# Mutations in a minibinder against bacterial ammonia monooxygenase

Target, bacterial ammonia monooxygenase (possibly a single domain): MPKLMRLDQKTVRDPEYLFWCPGCGDNHWFKTTGKEPRWTFNGDMERPTVHASILVKSANRESDRTCHLFIQDGRIQYLNDCSHDLAGQTVNMEDVGQ

Starting minibinder: KKIEDLTPKNGELSNEDMKVVVDYIKKDELEPFDDDETPGGDWIIFYPEDFPPIFYRVKKNTLYIIYYDEDEDTYKRKKAKLN

Predicted starting complex, target first:
Amino acid sequence: MPKLMRLDQKTVRDPEYLFWCPGCGDNHWFKTTGKEPRWTFNGDMERPTVHASILVKSANRESDRTCHLFIQDGRIQYLNDCSHDLAGQTVNMEDVGQ
Amino acid sequence: KKIEDLTPKNGELSNEDMKVVVDYIKKDELEPFDDDETPGGDWIIFYPEDFPPIFYRVKKNTLYIIYYDEDEDTYKRKKAKLN
Repeated sequence: MPKLMRLDQKTVRDPEYLFWCPGCGDNHWFKTTGKEPRWTFNGDMERPTVHASILVKSANRESDRTCHLFIQDGRIQYLNDCSHDLAGQTVNMEDVGQ
Repeated sequence: KKIEDLTPKNGELSNEDMKVVVDYIKKDELEPFDDDETPGGDWIIFYPEDFPPIFYRVKKNTLYIIYYDEDEDTYKRKKAKLN
């Protein structure tokens, strides 16, 4: 079962992908070709590897949120600077589109 | 606060500093850059409260910013020099 959802944005010609982040309780995004911003992706929807890291920062009224991670072989490796409870842990990616 | 006075830490801007960036974007007060100025990258994805996602990186005293412009249906590429 795929770990990424490919987006067919109405205006975006370059492939964009979403994956579930259990640390944030939300999806995160990356793009692989075309102009920046761009990540490298091995093309494997079941066991994705994405280079380099993905760093996401979100505004909210009470605190900043940071999620910093690597995707390797269908697993998420969270770095220690994440602001959520999975910081420093590695987890299997969940199936998407369910 | 002026955009040239932002002080990134390890390439990251605070959420408060990013509000300044959003204001400059909305006022169209930033210079464009060509994609070949920043080949490959460690782009940071910032989700503002009331604006589309902003992708940014700081390289040598320059803040590079990419965002989707819904009115023109395209990505805009802007830069600002920092002190």

All structures and binding outcomes here are computed predictions, not measurements.

## p.Glu12Asp/p.Phe55Tyr/p.Asp73Thr

In the parent (the best design so far), Glu12 forms a salt bridge with target Lys57 and lies against target Leu55, near the like-charged Asp81. Phe55 contacts target Trp29 and Pro37, and Asp73 meets target Thr11. For predicted binding, the combination is strongly detrimental. No reliable complex emerges, and no single mutation can be blamed.

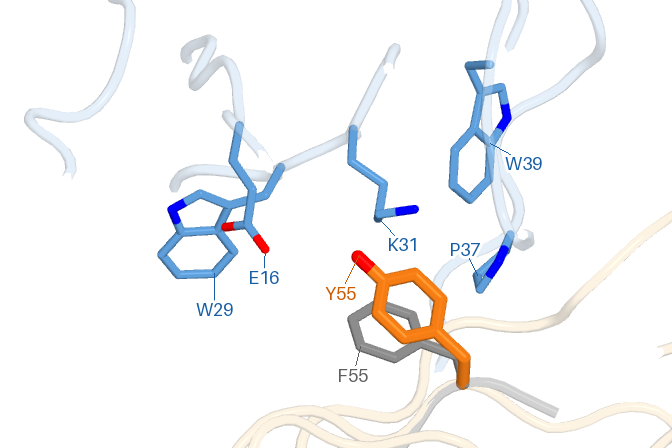
Binder p.Phe55Tyr (old side chain gray, new orange) is shown with target Glu16, Trp29, Lys31, Pro37 and Trp39 (blue). The close-ups each come from a single predicted structure, whose polar contacts are dashed; the text counts only contacts that most of the models share.

## p.Phe55Tyr

This mutant only adds a hydroxyl to the strand 2 ring that contacts target Trp29 and Pro37. It is predicted to be a weaker binder than the parent. Tyr55 hydrogen-bonds to the backbone of target Lys31 and reaches Trp39 but leaves Trp29, while binder Trp43 loses target Glu36. Accommodating the hydroxyl probably disturbs the packing.

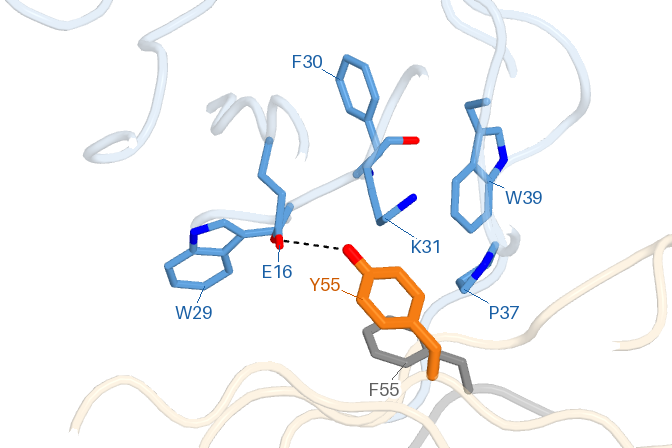
Binder p.Phe55Tyr is shown with target Trp29, Lys31, Pro37 and Trp39.

## p.Glu12Tyr

A neutral aromatic replaces the loop glutamate that pairs with target Lys57. In the model, the mutant performs far worse than the parent and finds no dependable binding position. Loss of the salt bridge is a plausible cause.

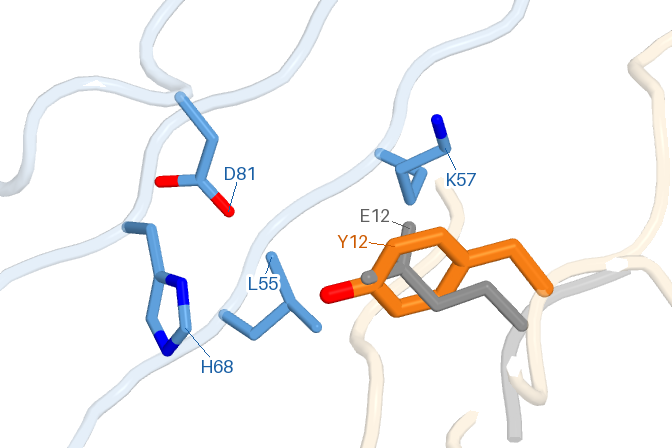
Binder p.Glu12Tyr is shown with target Leu55, Lys57, His68 and Asp81.

## p.Pro39Asp/p.Asp73His/p.Lys78Phe

Binder Pro39, in a loop, and Lys78, in strand 4, have no persistent target contact, whereas Asp73 touches target Thr11. Together, the mutations are beneficial for predicted binding, and this mutant becomes the parent. None of the new side chains engages the target steadily, so contacts do not explain the gain.

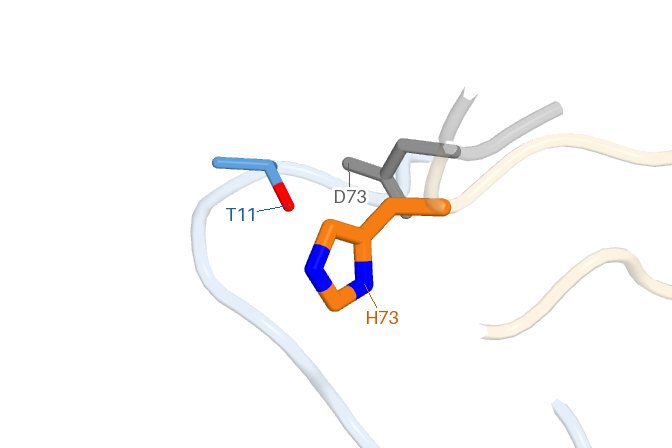
Binder p.Asp73His is shown with target Thr11.

## p.Phe55Trp

A larger, two-ring side chain replaces the phenylalanine beside target Trp29 and Pro37. This mutant is expected to bind more weakly than the parent. Trp55 keeps both contacts and adds target Trp39, but binder Ile45 switches from that tryptophan to target Trp29. As with tyrosine, extra bulk seems to rearrange a site already well filled.

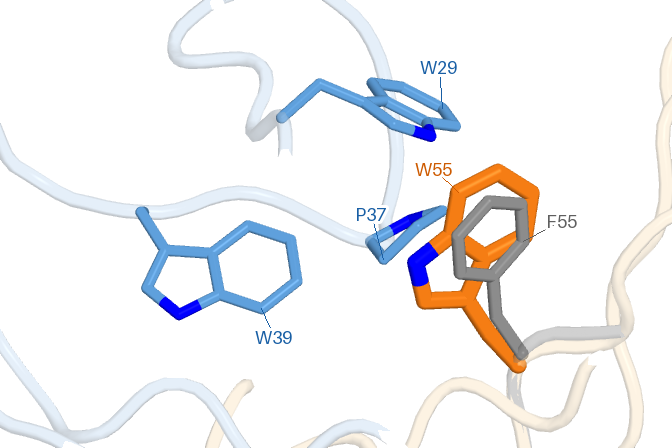
Binder p.Phe55Trp is shown with target Trp29, Pro37 and Trp39.

## p.Glu12Trp

Tryptophan takes the place of the glutamate next to target Leu55 and Lys57. The mutant is predicted to perform far worse than the parent, with no credible pose. Added hydrophobic surface apparently cannot replace a carboxylate that reaches the lysine.

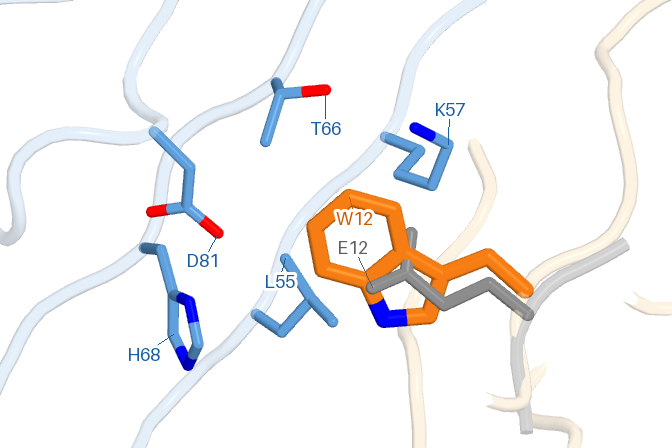
Binder p.Glu12Trp is shown with target Leu55, Lys57, His68 and Asp81.

## p.Asn15Tyr/p.Phe46Gly/p.Tyr68Leu

Binder Asn15, in helix 1, hydrogen-bonds to target Asp64 and the Ser58 backbone. Phe46, in strand 1, covers target Lys57 and Ala59, while Tyr68 has no lasting contact. For modelled binding, the set is strongly detrimental, and the pose becomes uncertain. Lost hydrogen bonds, lost packing or a strand loosened by glycine could each contribute.

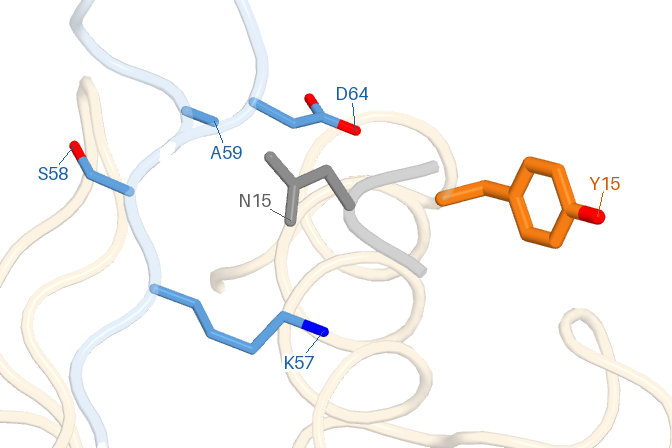
Binder p.Asn15Tyr, superimposed on the parent's pose, is shown with target Lys57, Ser58, Ala59 and Asp64.

## p.Ile44Leu

Binder Ile44 rests against target Leu55 and Lys57, where strand 1 pairs with a target strand through backbone hydrogen bonds. The leucine mutant is by far the weaker predicted binder and cannot be placed reliably. The two residues are isomers, but isoleucine's β-branching favors strands, so shape and backbone preference probably matter here.

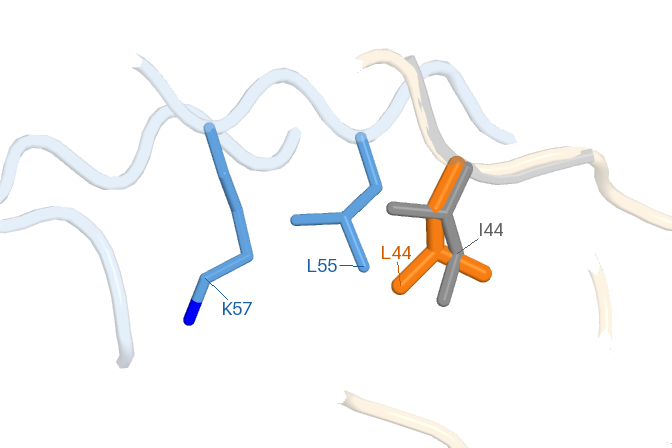
Binder p.Ile44Leu is shown with target Leu55 and Lys57.

## p.Gly41Phe

Binder Gly41 is a loop residue without a stable target contact. The mutant is computed to perform better than the parent and replaces it. Phe41 only grazes target Glu36, but binder Asp39 gains a salt bridge with target Arg38, despite approaching the like-charged Glu36. Replacing flexible glycine may settle the loop in a shape that permits this pairing.

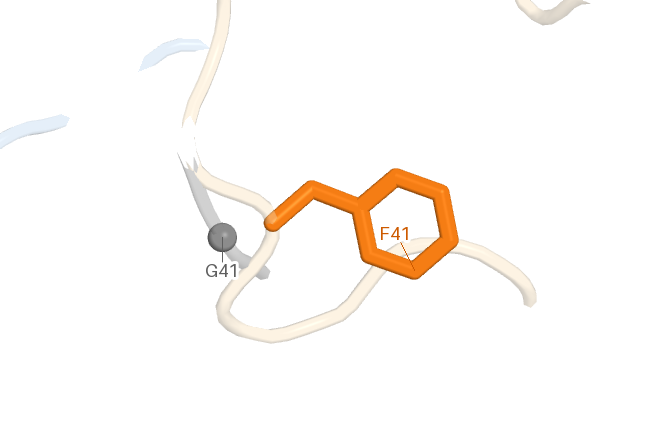
Binder p.Gly41Phe is shown with no target residue near enough to draw.

## p.Phe41Leu/p.Ile45Ser/p.Ile66Gly

Binder Phe41 skims target Glu36. Ile45, in strand 1, contacts target Trp39 and Val56, and Ile66, in strand 3, contacts target Glu36 and Pro37. The combination is strongly detrimental to predicted binding. Ser45 preserves the strand pairing and hydrogen-bonds to target Trp29, but leaves Trp39, which binder Leu41 now touches. Gly66 makes no steady contact, and the salt bridge to target Arg38 disappears. Lost hydrophobic packing is a likely contributor, although the mutations are not separated.

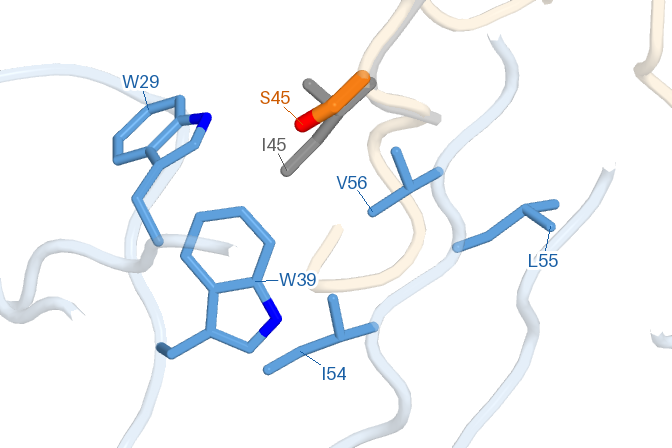
Binder p.Ile45Ser is shown with target Trp29, Trp39, Ile54, Leu55 and Val56.

## p.Phe41Tyr

The loop phenylalanine that brushes target Glu36 acquires a hydroxyl. The mutant is modelled as a weaker binder than the parent. Tyr41 lightly contacts target Arg38 and Thr40, and binder Asp39 loses its salt bridge. Since this bridge is also absent with glycine and in the leucine-containing mutant, phenylalanine may position the loop best.

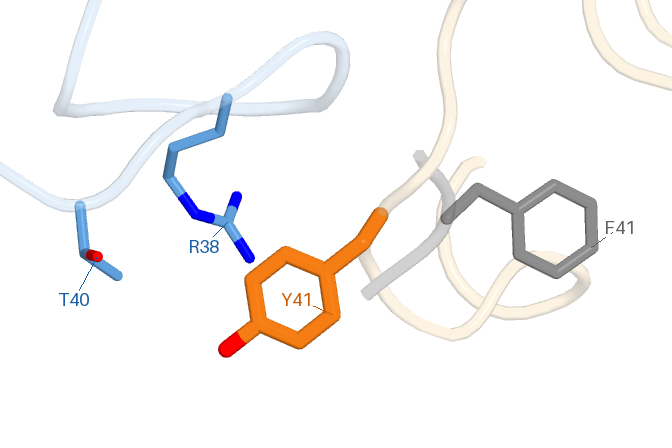
Binder p.Phe41Tyr is shown with target Arg38 and Thr40.

## p.Trp43Pro

Binder Trp43, just before strand 1, hydrogen-bonds to target Glu36 and lies against both Glu36 and Pro37. In the prediction, the mutant performs far worse than the parent. Pro43 contacts target Trp39 instead, and binder Phe41 settles against target Glu36. Neither seems to compensate for the indole's broad surface and hydrogen-bond donor.

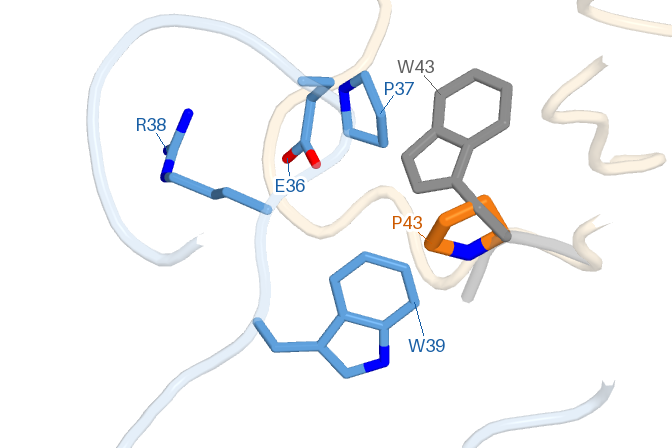
Binder p.Trp43Pro is shown with target Glu36, Pro37, Arg38 and Trp39.

## p.Glu49Ser

Binder Glu49, in the loop after strand 1, makes marginal contact with target Ala59, Asn60 and Arg61. For predicted binding, serine is beneficial, and the mutant becomes the parent. Ser49 only brushes target Ala59, while binder Tyr75 gains contact with target Pro37. Removing a charge that forms no salt bridge may help, but the contacts offer no clear explanation.

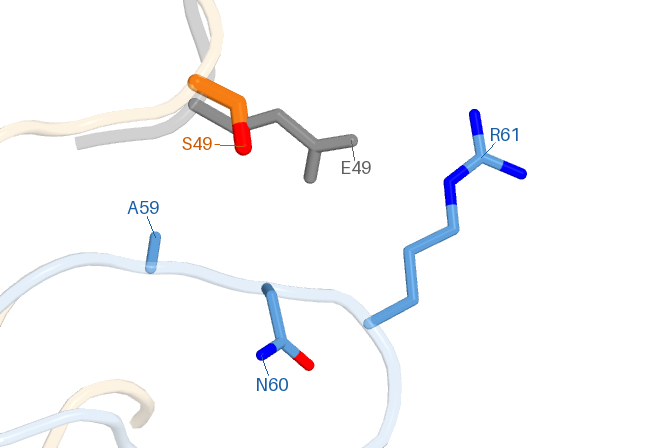
Binder p.Glu49Ser is shown with target Ala59, Asn60 and Arg61.

## p.Glu12Val/p.Leu13Phe/p.Trp43Phe

Binder Glu12 pairs with target Lys57, which binder Leu13 grazes, and Trp43 engages target Glu36 and Pro37. The mutant is expected to bind far more weakly than the parent and yields no trustworthy complex. Valine cannot form the salt bridge, nor phenylalanine the indole's hydrogen bond. Both losses echo earlier mutants, but their shares are unknown.

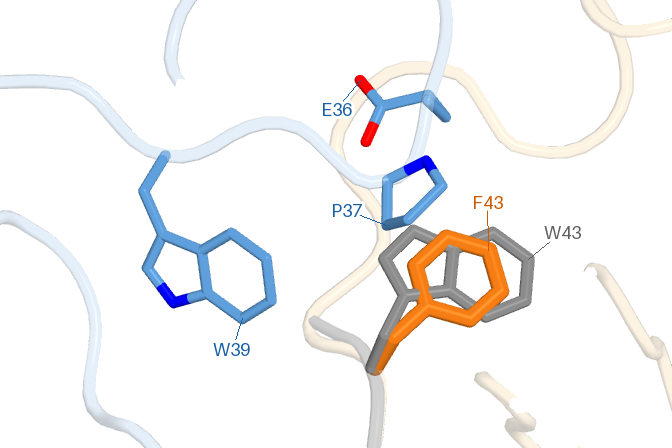
Binder p.Trp43Phe is shown with target Glu36, Pro37 and Trp39.

## p.Asn15Ser/p.Asp42Glu/p.Phe46Tyr

Binder Asn15 links target Ser58 and Asp64, Asp42 skims target Ala52, and Phe46 covers target Lys57 and Ala59. The mutant is predicted to perform worse than the parent. Ser15 still hydrogen-bonds to target Asp64 but no longer to Ser58. Glu42 rests on target Ala52, and Tyr46 trades target Ala59 for Ser58. A looser hold on this end of the target strand may account for the combined effect.

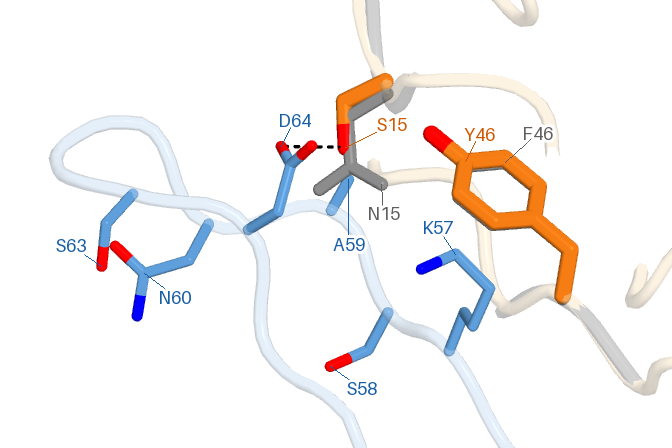
Binder p.Asn15Ser/p.Phe46Tyr is shown with target Lys57, Ser58, Ala59 and Asp64.

## p.Asp35Phe

Binder Asp35, in a loop, lies against target Lys35 and hydrogen-bonds to the target's Glu36 backbone. For computed binding, phenylalanine is strongly detrimental. It retains the lysine contact but loses the hydrogen bond, suggesting that this site suits a small, acidic hydrogen-bond acceptor.

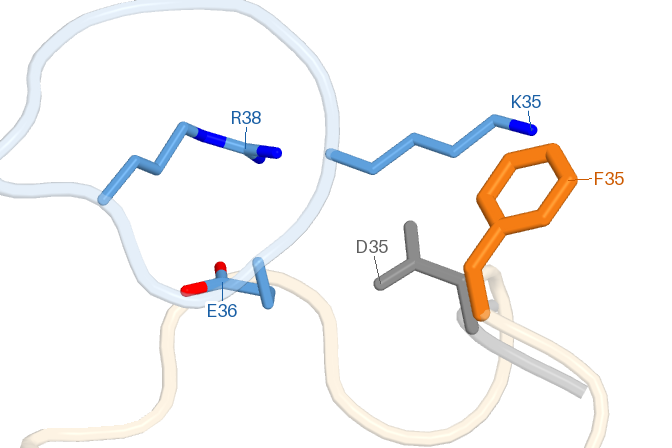
Binder p.Asp35Phe is shown with target Lys35, Glu36 and Arg38.

## Final design and target preferences

The best design carries p.Pro39Asp/p.Gly41Phe/p.Glu49Ser/p.Asp73His/p.Lys78Phe. It has a confidently modelled interface and is predicted to bind far better than the starting design.

Final sequence: KKIEDLTPKNGELSNEDMKVVVDYIKKDELEPFDDDETDGFDWIIFYPSDFPPIFYRVKKNTLYIIYYDEDEHTYKRFKAKLN

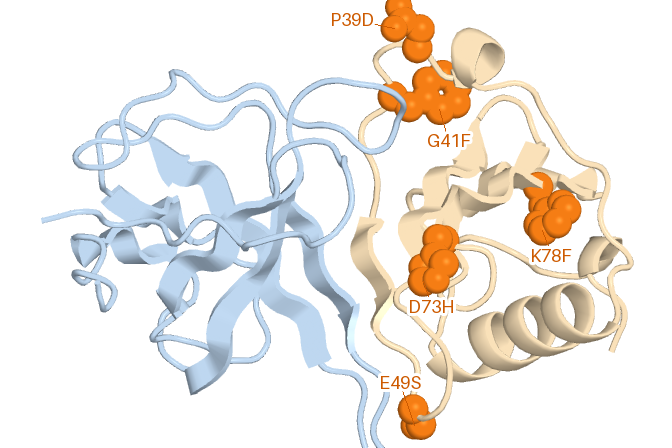
The final complex shows the target in pale blue, the binder in pale orange and the mutated side chains as orange spheres.

The predictions favor a binder strand that pairs with target Leu55 to Ala59, with β-branched Ile44 and hydrophobic Ile45, Phe46 and Tyr47 along it. Beside this strand, they favor binder Glu12 for target Lys57 and binder Asn15 for target Ser58 and Asp64, although Asn15, Ile45 and Phe46 are changed only in combinations and Tyr47 never.

Around target Trp29 and the Lys35 to Trp39 loop, the preferred binder residues are Phe55, with nothing bulkier, Trp43 for packing and hydrogen bonding, and acidic Asp35. Binder Ile66, Tyr75 and Arg77 add further contacts, and Phe41 appears to help Asp39 reach target Arg38.

The predictions disfavor removing these polar pairings, trimming the hydrophobic contacts, or assuming that conservative swaps are harmless. All the predicted gains come from peripheral positions with little direct contact, leaving the central interface residues intact.